# Side chains at the interface of a minibinder and a Rhodoblastus globin

The surface this binder covered was mostly helical, with a short loop along one edge. It belonged to a globin domain-containing protein from Rhodoblastus sp., and the binder was a helical miniprotein of 79 residues.

Target sequence: MTRDQAQIVEDSFAAIGPVTLAMGEAFYENLFETAPDMRALFSHETSDQAMRFAQVLAYVVSNLRAPDQLLPIIRNLGARHREFGVVAEHFAPFKTALLRTLRDKMGNHWGTEVETAWSSTFDMLAKEMQNA

Starting binder: SFYDKTVELANRGIVVLKKKGAKREANIIAALANFVIASGDQEILDEFEEVILAIEESLEKGKIAIEKFKKRAGEYLLQ

Modelled complex:
Amino acid sequence: MTRDQAQIVEDSFAAIGPVTLAMGEAFYENLFETAPDMRALFSHETSDQAMRFAQVLAYVVSNLRAPDQLLPIIRNLGARHREFGVVAEHFAPFKTALLRTLRDKMGNHWGTEVETAWSSTFDMLAKEMQNA
Amino acid sequence: SFYDKTVELANRGIVVLKKKGAKREANIIAALANFVIASGDQEILDEFEEVILAIEESLEKGKIAIEKFKKRAGEYLLQ
């Protein structure tokens, strides 16, 4: 991920305004539309999961330029997901759900450059989550 | 409300940072405000308020407070 892509992610995230529980809920709805079989992995405490998603997303964006701080936390989160049964095949639908959620939230601010920056950010995070 | 307080604090900090030409820090504050909202945790909000007060004192104190809060947020995620 380049410095320019980090700035695009930071700028676009700031432009969408307040992120709420609703964004996390929309993410999981999009995930289960994309990959219904994954519902069994996330069957508990749906509002807590939605809040946790929003917390992680906001944390990642605030630390994109501090990999020494960000990556150890991402690796820890990856290990926790493996304990719940998340495997490599789940990251493609996870990416699809995330990008759709952001597109829907950003509306007219969503374009090819923004999509590419978020896609590259996800790919980096997914790689680190699987390396723990 | 918790939400309204967080948004008010964030807007105060963002206005000050933009006036001082610190646009990246303003974007970081926007992201951290979303973290606070998603946490729903009053202790996290109180600590975020301290960040905003530091920003209003000076840019240098604000930058230090921002970095301290980012570490706190990481620790919060791992608990």

All structures, and all gains, losses and ties described here, were computed rather than measured. Every swap was in the binder, and each mutant was built on the reference, meaning the best design up to that point.

## Helix 2 and its surroundings

A30I left the binder's predicted hold tighter than at the start, and the mutant became the reference. Both alanine and isoleucine sat against the target's Ala14 from helix 2. No new partner appeared, so the larger side chain may simply have covered that small nonpolar spot more fully.

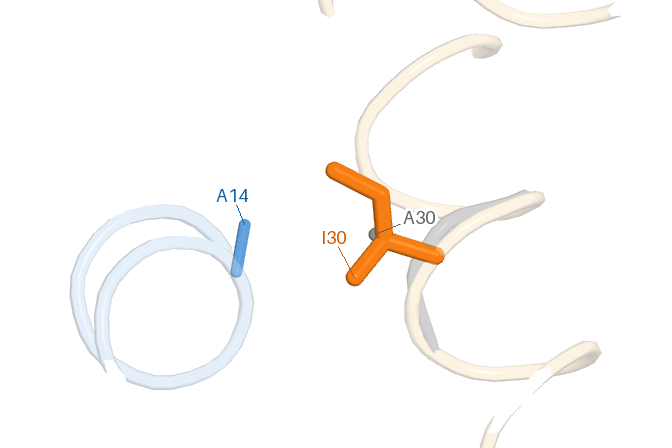
A30I beside the target's Ala14, with the old side chain gray, the new one orange and the target's residues blue. Only one of the repeated predictions is pictured each time, with dashes for its possible hydrogen bonds; some don't hold up in repeat predictions, and the text doesn't count them.

The binder was next altered by L32F and F35L, which greatly loosened its modelled grip. Position 32 still met the target's Ser62, but Leu35 reached only the target's Tyr59, whereas phenylalanine had also covered Gln55. The binder's Lys70 lost its hydrogen bond to the Ser62 backbone too. Either swap could have disturbed the fit, and neither was kept.

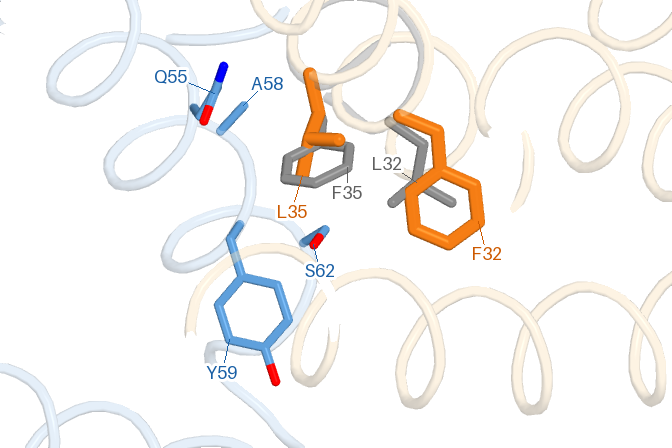
L32F and F35L with the target's Gln55, Ala58, Tyr59 and Ser62.

For predicted binding, L32Q with E67M was harmful, so the reference stood. Leucine had rested on the target's Ser62, which the more polar glutamine only grazed. Position 67 in helix 4 hardly reached the target's Gln69 in either form, making position 32 the likelier cause.

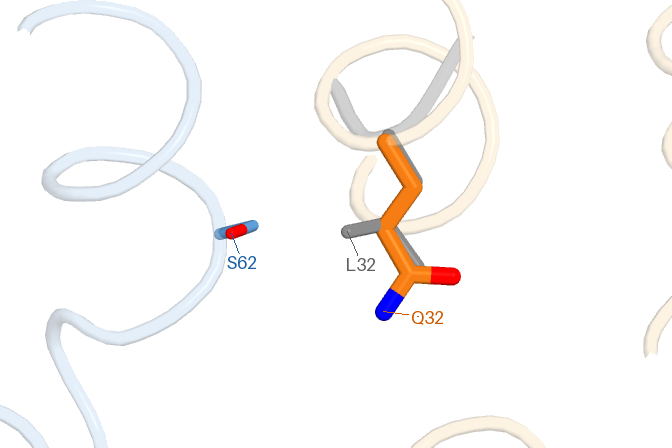
L32Q next to the target's Ser62.

## Helix 4 and the outer positions

Compared with the reference, the mutant carrying G74S and Y76A showed a large loss of predicted affinity and was dropped. Ser74 pressed on the target's Tyr59 and Ile73, which glycine had only skimmed, while Ala76 gave up tyrosine's faint contact with the target's Arg52 and Gln55. The binder's Glu67 gained a hydrogen bond to Gln69, but its Ala38 lost one to Gln55. Crowding at 74 or the missing ring could have shifted the helices.

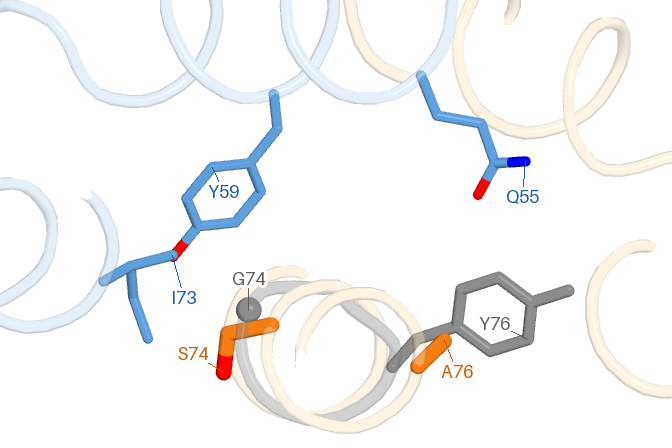
G74S and Y76A with the target's Gln55, Tyr59 and Ile73.

E8D left the computed hold about as it was and was not adopted. Neither acidic side chain at this helix 1 position had a lasting contact with the target.

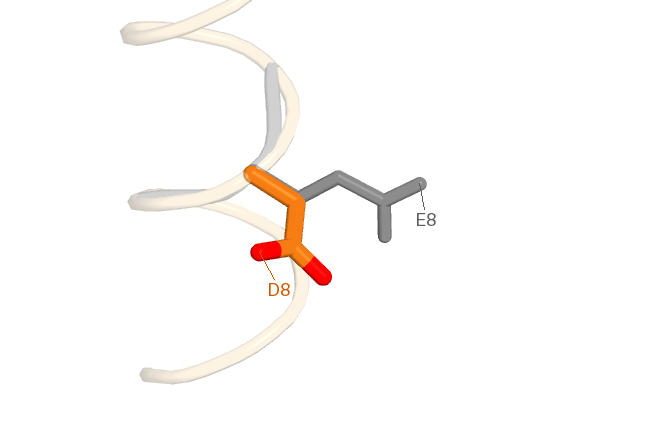
E8D, with no target residue near enough to draw.

Introducing R24N and L78H loosened the predicted grip sharply, and both were discarded. Arg24 in helix 2 had formed a salt bridge with the target's Glu10 and leaned on Arg65 despite their like charges; asparagine scarcely reached either. His78 kept a backbone hydrogen bond to the target's Arg80 but lost leucine's packing on Ile73 and Asn76. Both ends of the interface gave something up, so the blame could not be divided.

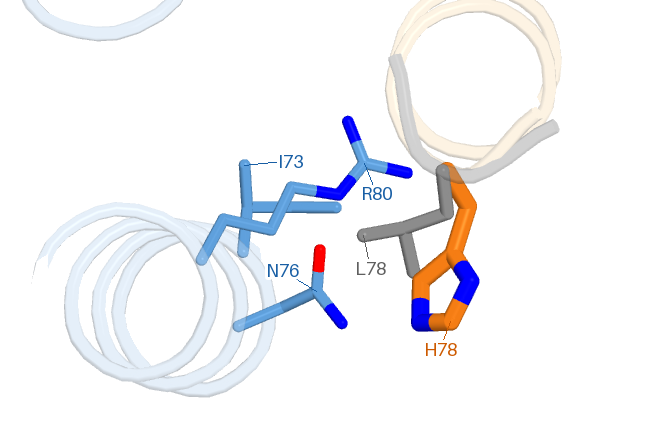
L78H near the target's Ile73, Asn76 and Arg80.

For modelled binding, T6V, I14V and A73V together were of little consequence, and the reference stayed. The binder's positions 6 and 14 lay off the interface. At its position 73, valine rested on the target's Tyr59 as alanine had, suggesting room for a little extra bulk.

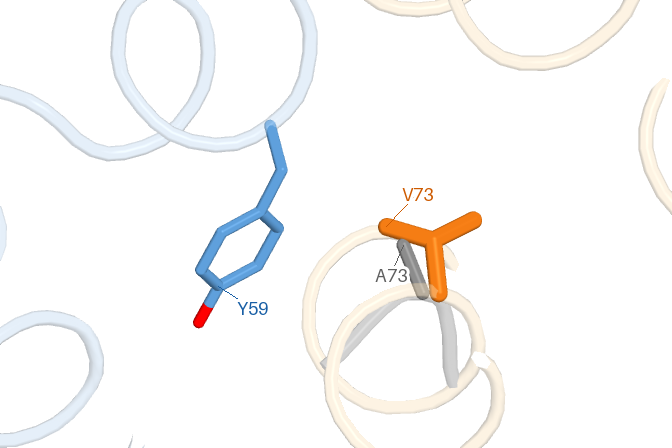
A73V against the target's Tyr59.

## The face around the target's Gln55 and Pro18

The mutant carrying F35L and I37F showed lower predicted affinity than the reference and was set aside. Leu35 again kept the target's Tyr59 and lost Gln55. Ile37 had brushed the target's Pro18, Val19 and Met51, whereas phenylalanine brushed only Val19. The repeated loss suggested that the ring at 35 mattered, although F35L was never tested alone.

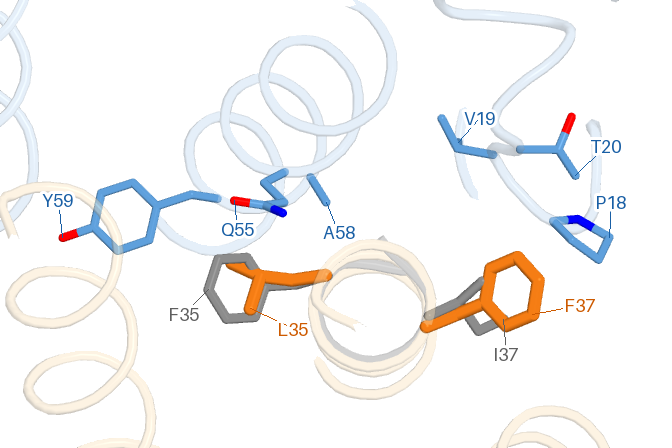
F35L and I37F with the target's Pro18, Val19, Thr20, Gln55, Ala58 and Tyr59.

A10R, V15S and S39T left the predicted hold tighter, and all three entered the reference. With its extra methyl group, Thr39 settled against the target's Gln55, which serine had only grazed. Arg10 just reached the target's Pro18 from helix 1, and position 15 remained out of contact. The added reach at 10 or 39 plausibly helped, even though the binder's Phe35 came off the target's Tyr59.

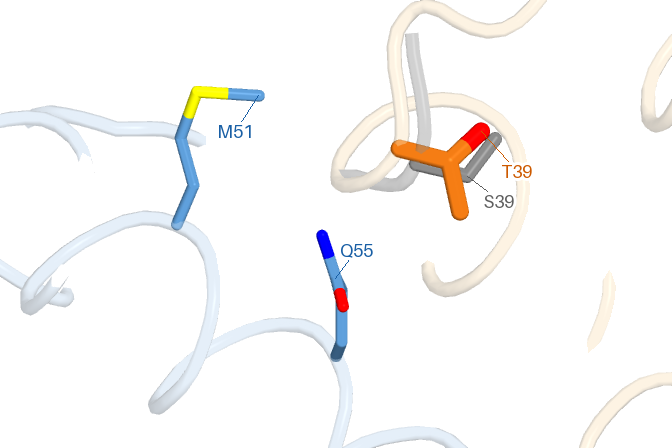
S39T beside the target's Met51 and Gln55.

Altering the binder by Y3Q and T39Y loosened its computed grip, so neither was retained. Tyr3 had lain on the target's Pro18, a natural partner for an aromatic ring, while glutamine only skimmed Pro18 and Thr20. Tyr39 still met the target's Gln55. The binder's Phe35 regained Tyr59, but its Lys70 lost the hydrogen bond to Ser62. Losing one ring or fitting in the other could have been costly.

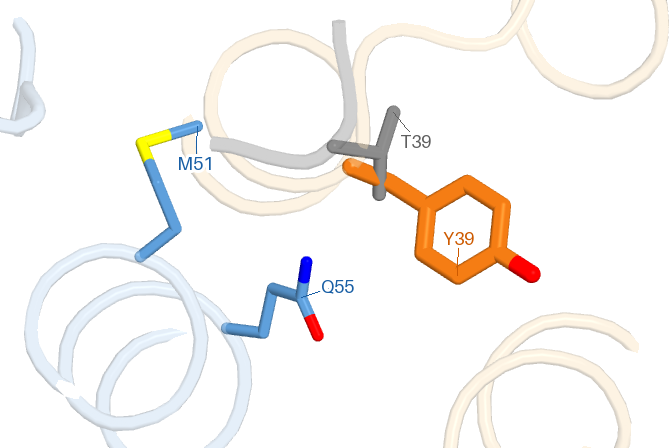
T39Y beside the target's Met51 and Gln55.

For predicted binding, I30A with I64E was beneficial, and this mutant became the reference. The restored Ala30 still touched the target's Ala14, and position 64 had no stable contact either way. Helix 1 engaged the target's loop more fully: Tyr3 met Thr20, Val7 met Pro18 and Arg10 met Gly17, although the binder's Asn34 left Pro18. Since isoleucine had helped earlier, the preferred size at 30 may have depended on the surrounding swaps.

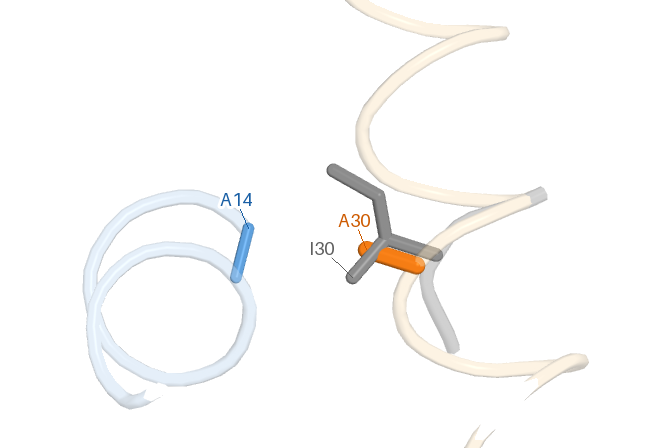
I30A next to the target's Ala14.

## The C-terminal end of helix 4

Against the reference, the mutant carrying R10M, L77H and Q79M showed a large loss of predicted affinity and was rejected. It could not be placed reliably on the target, so its contacts were unknown. Previously Arg10 had covered the target's Gly17 and Pro18, and Gln79 had been peripheral. The binder's Leu77 had nestled among the target's Arg52, Gln55, Val56 and Tyr59, making a polar ring there a reasonable suspect.

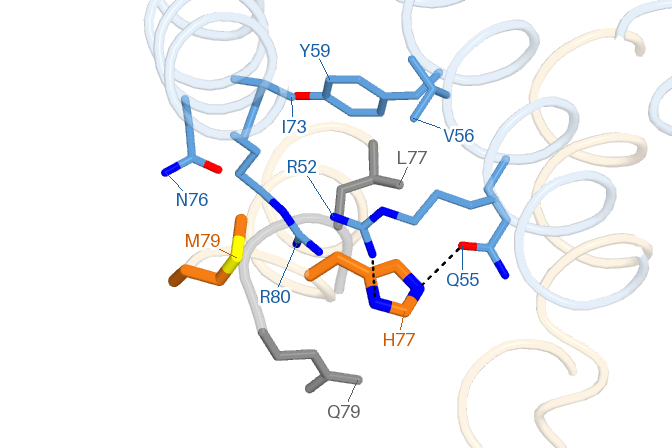
L77H and Q79M with the target's Arg52, Gln55, Val56, Tyr59, Ile73, Asn76 and Arg80.

L77F alone left the modelled hold far looser and was not kept. The backbone hydrogen bonds to the target's Arg52 and Arg80 survived, as did contact with Val56 and Tyr59. However, the ring lay against the target's Ile73 in place of Arg52 and Gln55. The site apparently needed leucine's shape as well as its hydrophobicity.

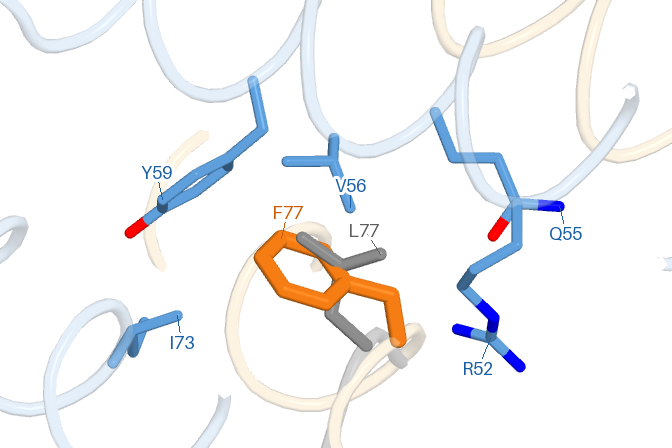
L77F among the target's Arg52, Gln55, Val56, Tyr59 and Ile73.

The binder was then altered by V7T, K70T and G74F, which severely loosened its predicted grip and left the reference in place. No trustworthy bound arrangement emerged. Val7 had touched the target's Pro18, and Lys70 had bonded to the target's Ser62 backbone while lying on Asn63. Gly74 had sat beside the target's Tyr59 and Ile73, where a ring might well have clashed, but the three effects were inseparable.

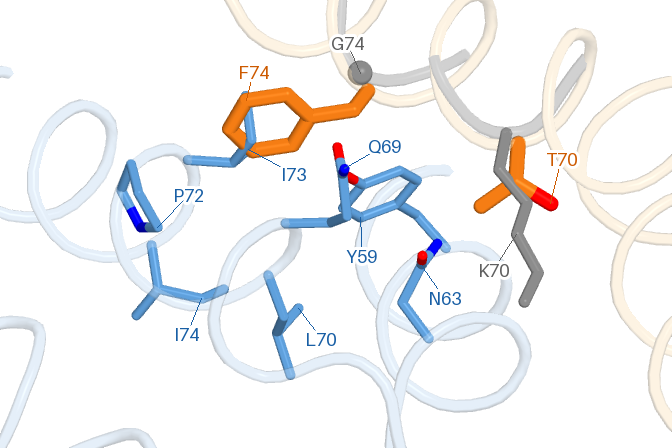
K70T and G74F laid onto the earlier design's pose, with the target's Tyr59, Asn63, Gln69, Leu70, Pro72 and Ile73.

## The target's loop and the edges of the site

For computed binding, A38R was harmful, and alanine stayed. Arginine kept the helix 2 contacts with the target's Ala54 and Gln55, reached Val19 and bonded to the Thr20 backbone. Other contacts formed nearby, but the binder's Tyr3, Asn27 and Thr39 came away from the target's Thr20, Ala14 and Gln55, respectively. The long side chain seemed to gain its partners by unseating the rest of the interface.

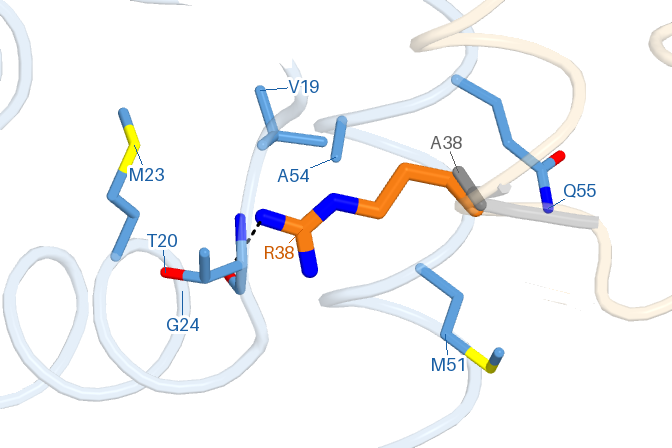
A38R with the target's Val19, Thr20, Met51, Ala54 and Gln55.

Compared with the reference, the mutant carrying T6V, S15V and E64I showed essentially no change in predicted affinity and was not adopted. None of these positions had a steady contact before or after. Because two swaps undid earlier ones, the previous gains more probably came from positions 10 or 39, and from 30.

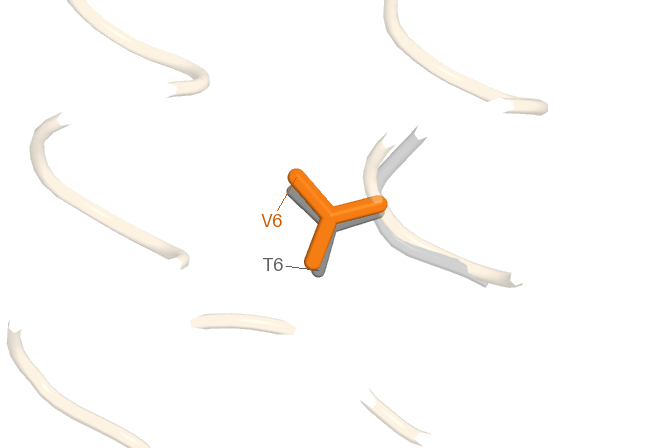
T6V, with no target residue within drawing range.

N27L left the expected hold much as it was, so asparagine remained. In helix 2, it had touched the target's Glu10 and Ala14 and hydrogen-bonded to Asp11. Leucine lay against Glu10 and Asp11, while the binder's Ile37 gained the target's Pro18. The hydrogen bond was apparently replaceable by packing.

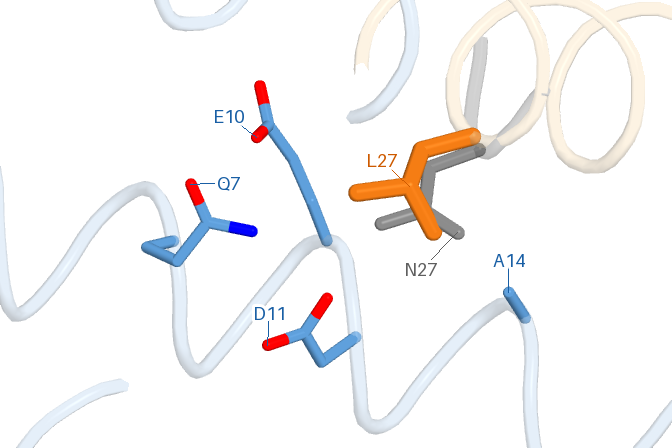
N27L near the target's Gln7, Glu10, Asp11 and Ala14.

Changing the binder by R10I and L78Y greatly loosened its modelled grip, and both were dropped. Tyr78 kept leucine's contacts with the target's Ile73, Asn76 and Arg80. Ile10 lost the target's Gly17 and Pro18, and the binder's Tyr3 and Val7 also left that loop, although its Asn34 regained Pro18. This pointed toward helix 1 disengaging, without clearing the bulkier tyrosine.

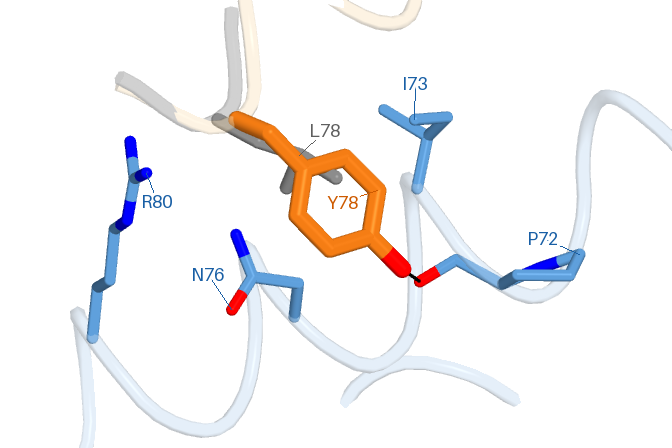
L78Y with the target's Pro72, Ile73, Asn76 and Arg80.

For predicted binding, N34Q was harmful and was not retained. Asn34 in helix 2 had rested on the target's Phe13 and Val19 and bonded to the Val19 backbone. Glutamine preserved all this, adding Pro18 and a hydrogen bond to the Gly17 backbone. Yet the binder's Tyr3, Val7 and Arg10 each lost a loop contact, so the longer amide may have displaced helix 1.

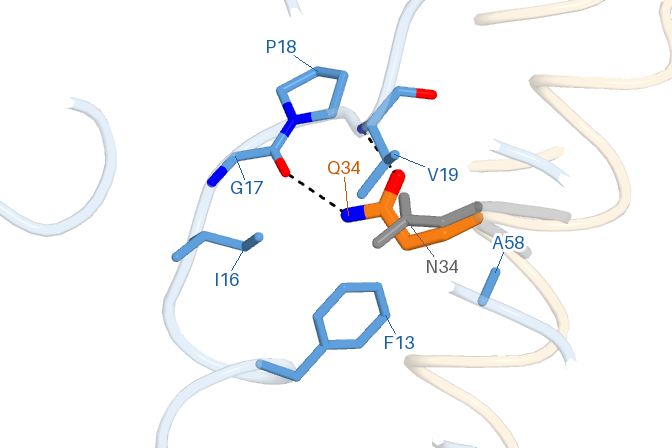
N34Q with the target's Phe13, Gly17, Pro18, Val19 and Ala58.

## What this surface asked of a binder

The best design overall came from the I30A and I64E mutant, and differed from the start by A10R, V15S, S39T and I64E. Its predicted binding was far better than the starting binder's, with a confidently modelled interface.

Final binder: SFYDKTVELRNRGISVLKKKGAKREANIIAALANFVIATGDQEILDEFEEVILAIEESLEKGKEAIEKFKKRAGEYLLQ

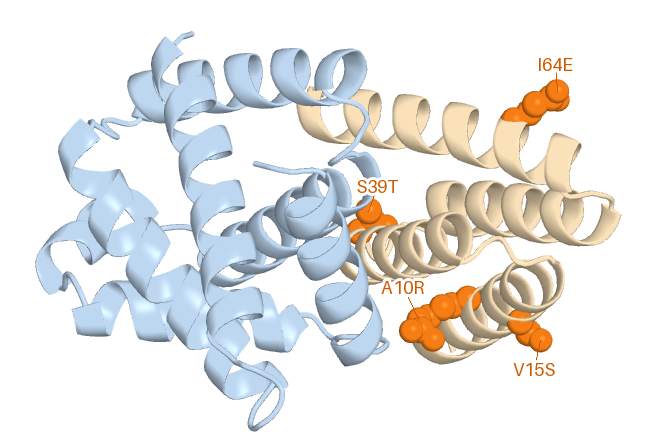
The final complex, with the target pale blue, the binder pale orange and side chains that differ from the start as orange spheres.

The predictions favored leucine at binder position 77, against the target's Arg52, Gln55, Val56 and Tyr59. At the target's loop, they favored a short amide at 34 bonding to the Val19 backbone, and a small alanine at 38. These three preferences rested on single swaps.

Support from combined swaps was less direct. It favored Tyr3, Val7 and Arg10 along the target's Gly17 to Thr20, Phe35 and Thr39 on its Gln55, and Leu32 and Lys70 at its Ser62. The best design also kept Arg24 at one edge, Leu78 on the target's Ile73 and Asn76, and glycine at 74. Binder position 30 took alanine or isoleucine depending on context, while 27, 73 and the outward positions tolerated the changes tried.

The predictions argued against rings at 77, added bulk near 74, and longer side chains at 34 or 38 that won local contacts while helix 1 lost part of its hold on the target's loop.